# Reading the interface between a minibinder and a Rothia histidine kinase

The starting design is a helical minibinder of 90 residues that lays its second helix against a histidine kinase from Rothia. The target sequence may represent just one domain of that protein.

Target: MRWQRLFEDFESRWAAQRQRGIEEDAAEESRLIAARSTMTELLGAHQGAALRLMTASGRTVAGALESVGADWVLVLQRGEEHLVPIRAITWWEPASPPRRGASGGTLRFTTALRALAAHREPVRLLSLRGAEEVECEGVIERVGADHLILRLSAEHAGATRSDRGRRVYPFRAIAALAVPARGTEADGR

Starting binder: SKYDEMAEILREALAEASDSDVRRLLKDNLFLAEFRARIPAQGGEESEEQRAAREEDEALMRKNLRFVLEQTKDSPSMQAKVRRLQRFLQ

Co-folded model of the target and the binder:
């Protein structure tokens, strides 16, 4: 009786020790993966999950991480898609742990911008450095190798500006671009 | 549109793919297809710039599909999906 209880207690502790060892090994592997990944790789491991990020312009974007490219992310927030260059992220908060085997794609910011511009719809652009206008609205007229040309809306061109107001943004000055998500109408807001 | 059909096949291919390089290129093509599917019907005329952008995207999609085809020779299911996608880009 006493001898059998001693055996059962020993086996129980040994099984518990083995299980803790397995869990500790898994946690250590996760830490090593995180320590060796780039920011882009870590973001890619969260693709499809929720996050919250802060842009260099001081604006917060929170929602589903729809896509991750080589140097950009696309976040769905309240029926808008926010294209954010990774260099413009000052910090971000994941809503879940990174998923093993999850990764982003390889497309660069210019390709994502050209895809966005193909819609010919107004975009809201947030700039990194404070101009008189932190956010402006317009249509992307052209995407170059390291810049875009935005044809400003009448409201953002100012009362005294030409209706043909154009502004050239180097990519390094862009904090984010926002557009309505596919199939979303603004009247729902 | 052809891009909506391509996106569906790409999602199915991604659900099957395990190789990280294959998965990354399928995600690139899925992004391009999903965004191209959102372009409104344009009344049939493209500007020269719109045509060049479309051709550049499709050229990249074709290049990625050739890589995936080469890397998935041991999967008849993946081979079939990739060949269906290639037909949209002819």

Along binder helix 2, R24, K27 and D28 meet a target loop running from S103 to L107. Binder F31 and L32 both rest on target L107, while binder F35, R38 and I39 lie against the target helix bearing A115, A118 and H119. From helix 3, binder E49 forms a salt bridge with target R142.

All structures and binding outcomes here are computed, with no experiment behind them. Each mutant is built from and compared with the current lead, the best design so far, and swaps always name binder residues.

## 1. R24T/L32D

In the starting binder, R24 rests on target T106 and L32 on target L107. If R24T/L32D is engineered into this binder, the target is predicted to find it a far looser partner.

No reliable bound arrangement emerges, and the starting design stays. Placing a charged aspartate against a leucine is probably costly, though the loss of R24 may also contribute.

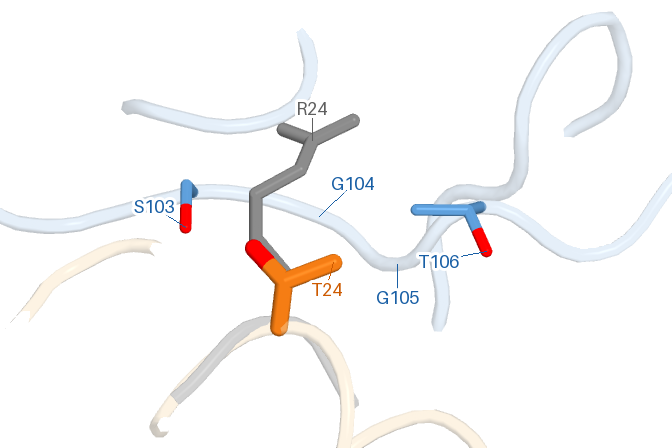
R24T on the earlier pose near target S103 to T106, with the old side chain gray, the new one orange and target residues blue. Throughout, dashed lines are the polar contacts of just the one model drawn; some don't hold up in repeat predictions, and the text doesn't count them.

## 2. D21K/F35T

Binder D21 has no lasting target contact. F35 lies against target L74, A115, L116 and H119, and its backbone hydrogen-bonds to that histidine. What is modeled here is D21K/F35T, and it appears to enhance binding greatly.

K21 only grazes target S103, while T35 sits on target R114 and A115. The binder shifts, bringing F31 onto target T111 and moving R24 from target T106 to G104 and G105. Removing the bulky ring may let the helix settle differently, but neither swap is tested alone. Both enter the current lead.

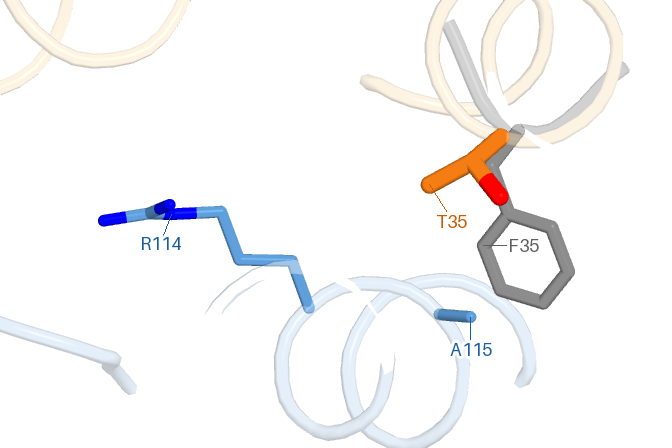
F35T beside target R114 and A115, with the old binder laid onto the new pose.

## 3. L25S/L32F

Binder L25 brushes target T106, and L32 nestles against target L107 and T111. The predicted call on L25S/L32F: far worse.

The mutant has no trustworthy placement and is set aside. Phenylalanine may crowd the space that leucine fills, or serine may weaken helix 2.

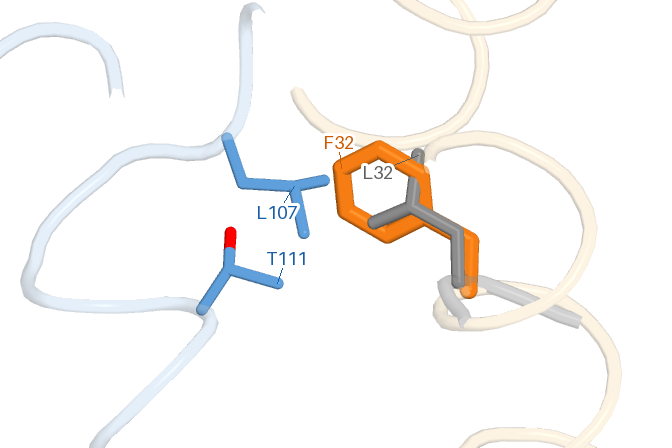
L32F on the earlier pose, with target L107 and T111.

## 4. T35F/M61I

Binder T35 contacts target R114 and A115, while M61 in helix 3 has no regular partner on the target. Following T35F/M61I, the complex shows impaired binding in the prediction.

F35 recovers its original contacts with target L74, A115, L116 and H119, and the pose shifts so that binder F31 and L32 both leave target T111. This partial reversal of mutant 2 suggests that the ring favors a poorer seating, although M61I could play a part. The current lead keeps T35.

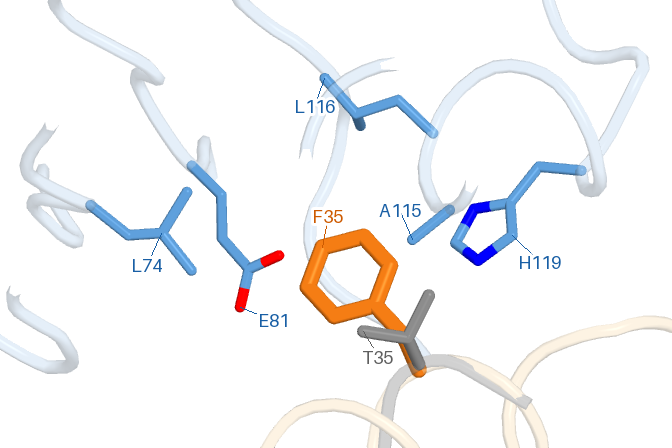
T35F among target L74, E81, A115, L116 and H119, with the old binder laid onto the new pose.

## 5. L32F/E49V

Binder L32 touches target L107 and T111, and E49 pairs with target R142. With L32F/E49V built in, the target is expected to find the binder a much looser partner.

No dependable pose is found, and neither swap is kept. Valine cannot form the salt bridge, but L32F also appears in mutant 3, so the value of that bridge remains unclear.

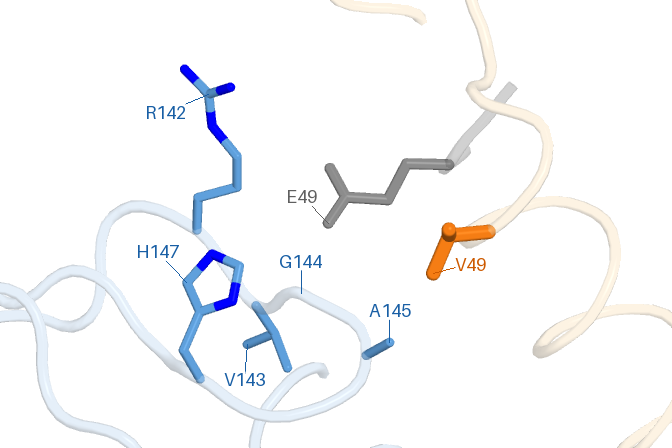
E49V near target R142, V143, G144, A145 and H147.

## 6. N64A

From helix 3, binder N64 hydrogen-bonds to target T106. Modeled on its own, N64A appears to impair binding severely.

Alanine makes no lasting contact, and the binder shifts: F31 leaves target T111, E56 leaves target R108, and L60 leaves target T106. The asparagine's amide probably helps hold helix 3 against the loop. N64 stays.

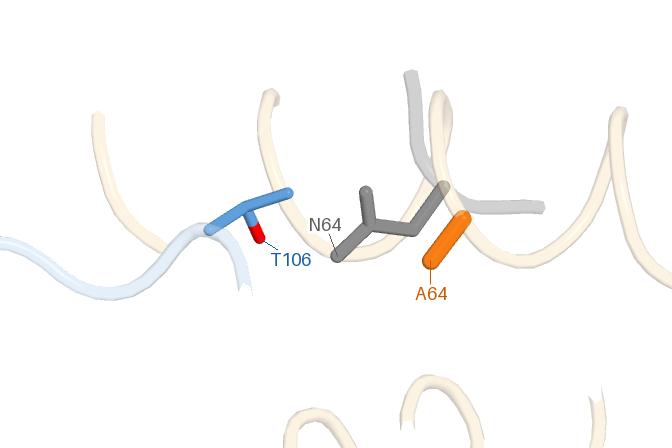
N64A beside target T106.

## 7. L30A/N64L

Binder L30 has no consistent target contact, whereas N64 bonds to target T106. For L30A/N64L, the computed call is far worse.

L64 merely skims target T106. Binder D57 gains a salt bridge to target R114, but contacts with target G104, R108 and T111 are lost. Leucine is close to asparagine in size yet cannot make its hydrogen bond, which suggests that polarity matters here. L30A may add its own cost, and both swaps are dropped.

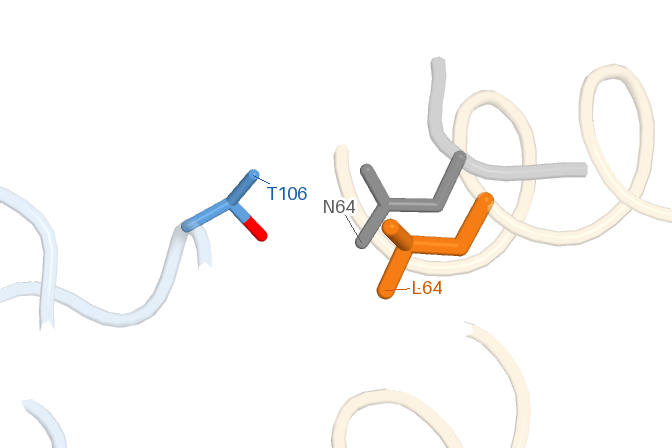
N64L next to target T106.

## 8. E34L/R38P

Binder E34 does not steadily engage the target, while R38 lies against target H119 and hydrogen-bonds to it. After E34L/R38P, the modeled complex shows weaker binding.

Neither new residue holds on to the target, and binder E56 loses target R108. Proline removes the histidine contact and may distort helix 2, a plausible cause that cannot be separated from E34L. The current lead stands.

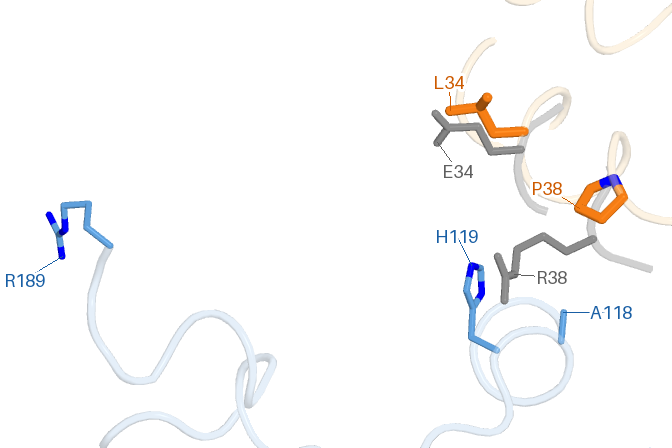
E34L/R38P with target A118, H119 and R189.

## 9. D28L

Binder D28 hydrogen-bonds to both the backbone and the side chain of target T106, and leans on target L107. If D28L is introduced, the target is predicted to find the binder a far looser partner.

No convincing complex results. The carboxylate likely pins the loop through bonds that a hydrocarbon side chain cannot supply, and D28 is retained.

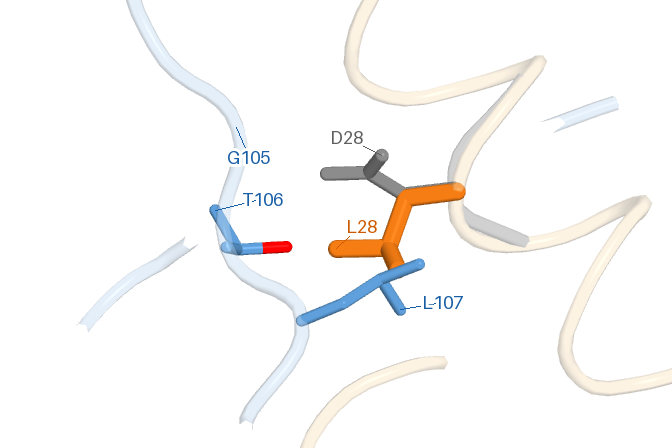
D28L on the earlier pose, with target G105, T106 and L107.

## 10. R24Q

Binder R24 lies across target G104 and G105. The swap modeled in this case is R24Q, and it appears to enhance binding.

Q24 keeps both glycine contacts and adds a hydrogen bond to target Q47, although binder E56 loses target R108. Glutamine seems long enough to cover the glycines, whose backbone is easy to approach, while offering its amide to a new partner. R24Q joins D21K/F35T in the current lead.

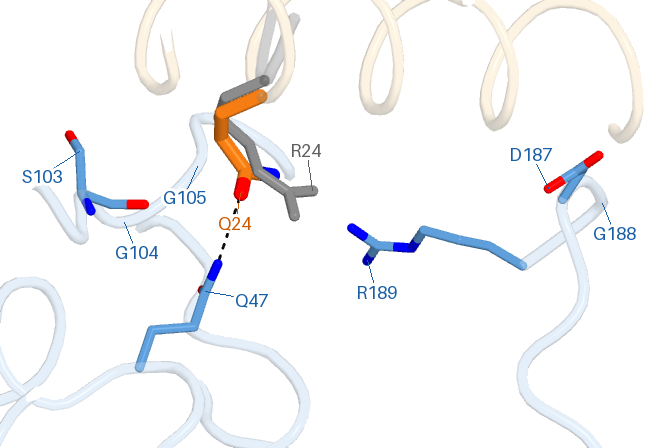
R24Q among target Q47, S103 to G105 and D187 to R189.

## 11. D28W

In the current lead, D28 sits against target G105 and L107 and still bonds to target T106. The predicted verdict on D28W: far worse.

The mutant cannot be placed with confidence and is dropped. Tryptophan is probably too large, and like leucine it lacks the oxygens that accept hydrogen bonds from the loop.

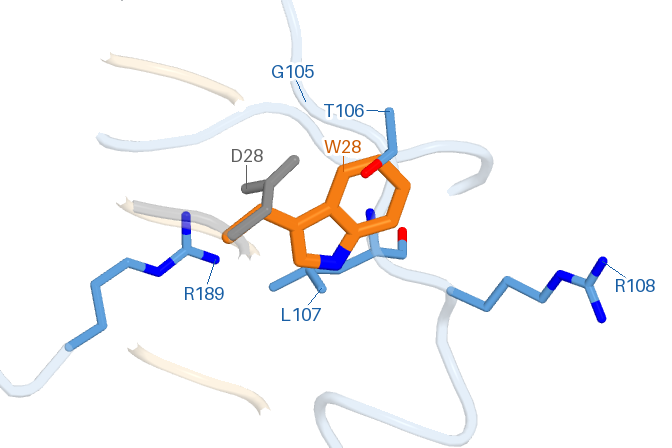
D28W on the earlier pose, with target G105 to R108 and R189.

## 12. Q24S/R38N

Binder Q24 bonds to target Q47 and covers target G104 and G105, while R38 engages target H119. Following Q24S/R38N, the complex shows greatly impaired predicted binding.

S24 makes only a hydrogen bond to the backbone of target G104, whereas N38 still touches and bonds to target H119. The contacts point toward serine's short reach as the problem, without clearing R38N. Neither is carried forward.

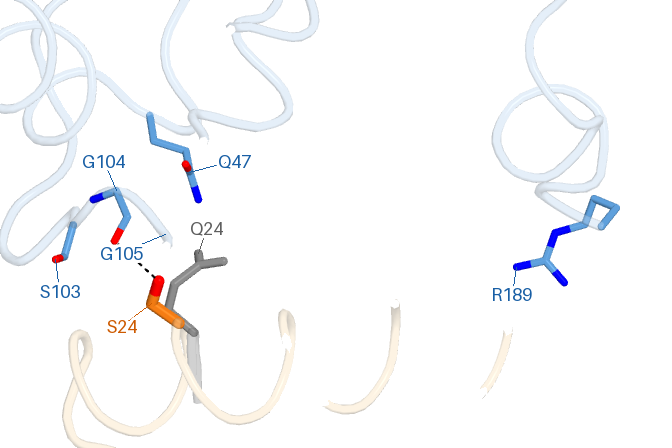
Q24S near target Q47, S103 to G105 and R189.

## 13. D28L/L32Q

Binder D28 bonds to target T106, and both it and L32 touch target L107. Given D28L/L32Q, the binder is expected to be a much looser partner for the target.

No reliable pose appears, and the pair is discarded. D28L alone has this effect in mutant 9, so little can be learned about glutamine at position 32.

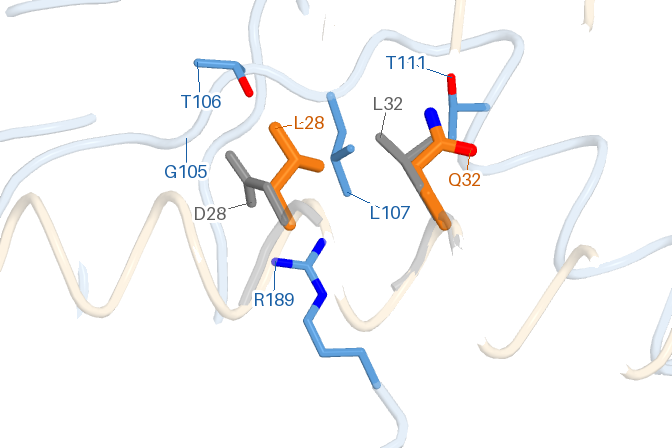
D28L/L32Q on the earlier pose, with target G105 to L107, T111 and R189.

## 14. L32P

Binder L32, within helix 2, makes a hydrophobic contact with target L107. When L32P is modeled, it appears to impair binding sharply.

P32 still touches target L107, but the pose shifts and binder D28 gains packing against target T106. The contacts alone do not explain so large a drop. Proline lacks a backbone amide hydrogen and may bend the helix. L32 stays.

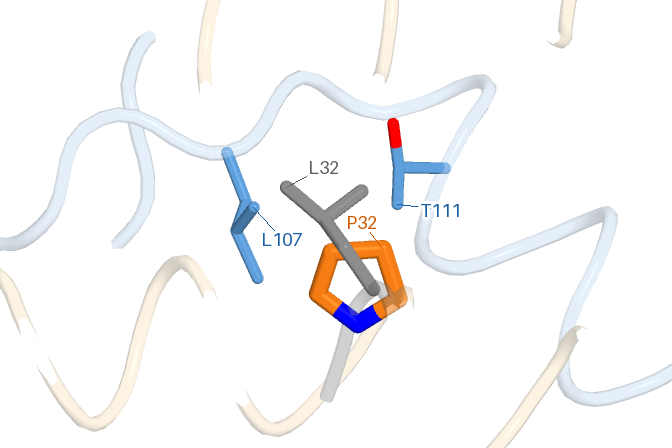
L32P beside target L107 and T111.

## 15. E34R/T35L

Binder E34 grazes target R189, and T35 rests on target A115. The computed call for E34R/T35L: far worse.

R34 forms a salt bridge with target E66. L35 contacts target A115 and L116, with its backbone bonded to target H119, much as F35 does. As the binder shifts, Q24 loses target Q47 and G104, and S20 loses its bond to the backbone of target G101. The new contacts may draw the helix out of a better seating. The current lead is unchanged.

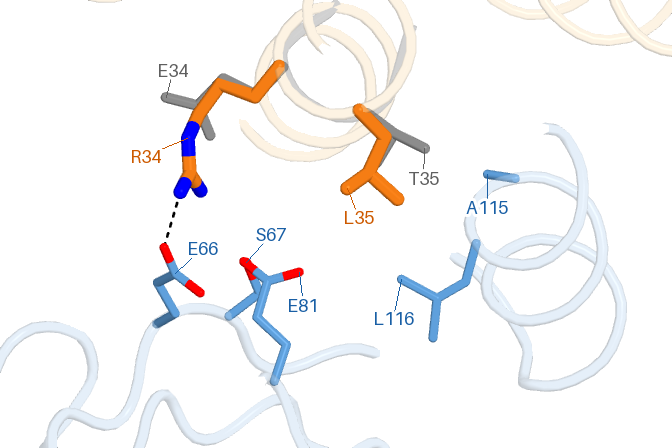
E34R/T35L with target E66, S67, E81, A115 and L116, the old binder laid onto the new pose.

## 16. L32Y/A53E

Binder L32 meets target L107, and A53 in helix 3 lies against target R114. After L32Y/A53E, the complex is predicted to show much weaker binding.

Glutamate near an arginine might look attractive, but there is no credible pose to show such a pairing. Tyrosine may be too bulky, as suspected for phenylalanine at 32, or glutamate may not fit in alanine's place. Both are left behind.

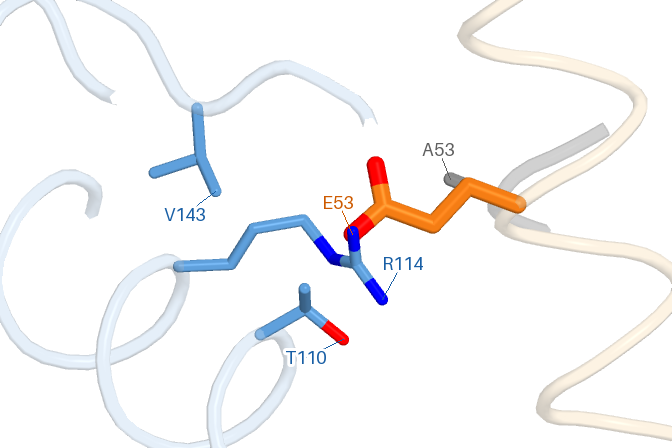
A53E on the earlier pose, with target T110, R114 and V143.

## 17. D28M/F31V

Binder D28 bonds to target T106, while F31 spans target L107, T111 and A115. If D28M/F31V is engineered in, the target is predicted to find this a far looser partner.

The placement is uncertain and the mutant is dropped. Losing aspartate probably suffices, given the other swaps at 28, though valine also lacks the reach of the phenyl ring.

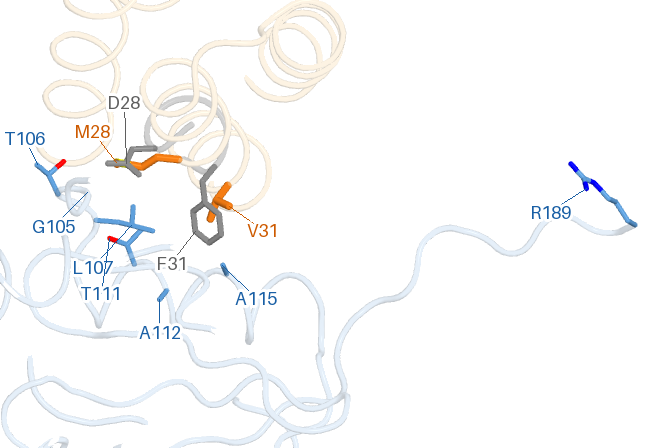
D28M/F31V with target G105 to L107, T111, A112 and A115.

## 18. T35L/R36L

Binder T35 sits on target A115, and R36 holds its positive charge close to that of target R114. What is modeled here is T35L/R36L, and it appears to enhance binding.

L35 lies against target R114 and A115, and L36 lightly touches target R114. Binder R38 gains contact with target A118 and gives up its hydrogen bond to target H119. Relief of charge repulsion and added nonpolar packing are both plausible causes. Since T35L also occurs in mutant 15, its effect cannot be judged apart from the accompanying swap. Both leucines are kept.

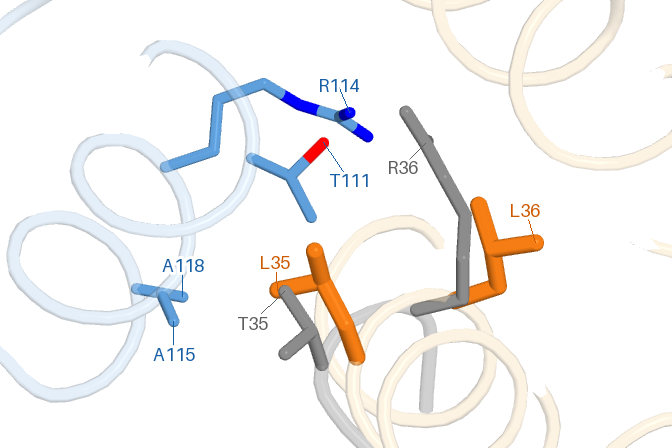
T35L/R36L beside target T111, R114, A115 and A118.

## What this target wants from a binder

Mutant 18 ranks highest overall. It differs from the start by D21K/R24Q/F35L/R36L and is predicted to bind far better, with a confidently modeled interface.

Final binder: SKYDEMAEILREALAEASDSKVRQLLKDNLFLAELLARIPAQGGEESEEQRAAREEDEALMRKNLRFVLEQTKDSPSMQAKVRRLQRFLQ

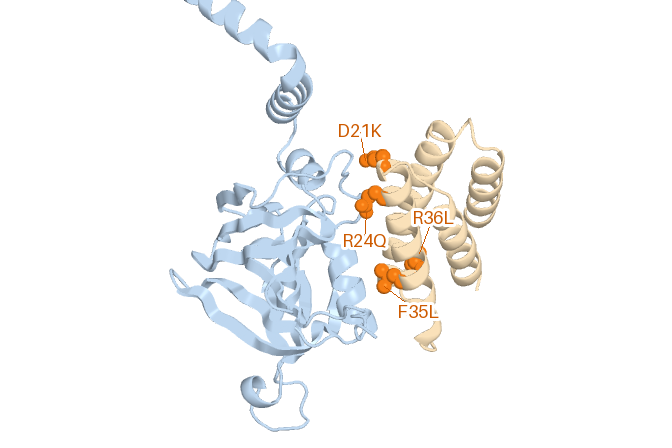
The whole final complex, with the target pale blue, the binder pale orange and side chains that differ from the start as orange spheres.

Along the target's loop, the predictions favor well-placed polar side chains: aspartate at binder position 28 and asparagine at 64 to hydrogen-bond with target T106, and glutamine at 24 to cover the glycines and reach target Q47. Single swaps support all three. Nearby, they favor leucine at binder position 32 against target L107. Binder F31 bridges that residue and the target helix, though it is never varied alone.

At target R114 and A115, the favored designs carry threonine at binder position 35 or, better still, leucines at both 35 and 36, with binder R38 reaching target A118 and H119. In the final model, binder D57 and E49 pair with target R114 and R142 respectively, and binder S20, A53 and L60 add packing. Their individual contributions are untested.

The predictions disfavor nonpolar replacements at binder positions 28 and 64, and proline in helix 2. Paired swaps also argue, less directly, against short side chains at 24, aromatic or polar ones at 32, phenylalanine at 35 and positive charge beside target R114. Overall, they favor additions that preserve the binder's hold on the loop over new contacts that pull it into another pose.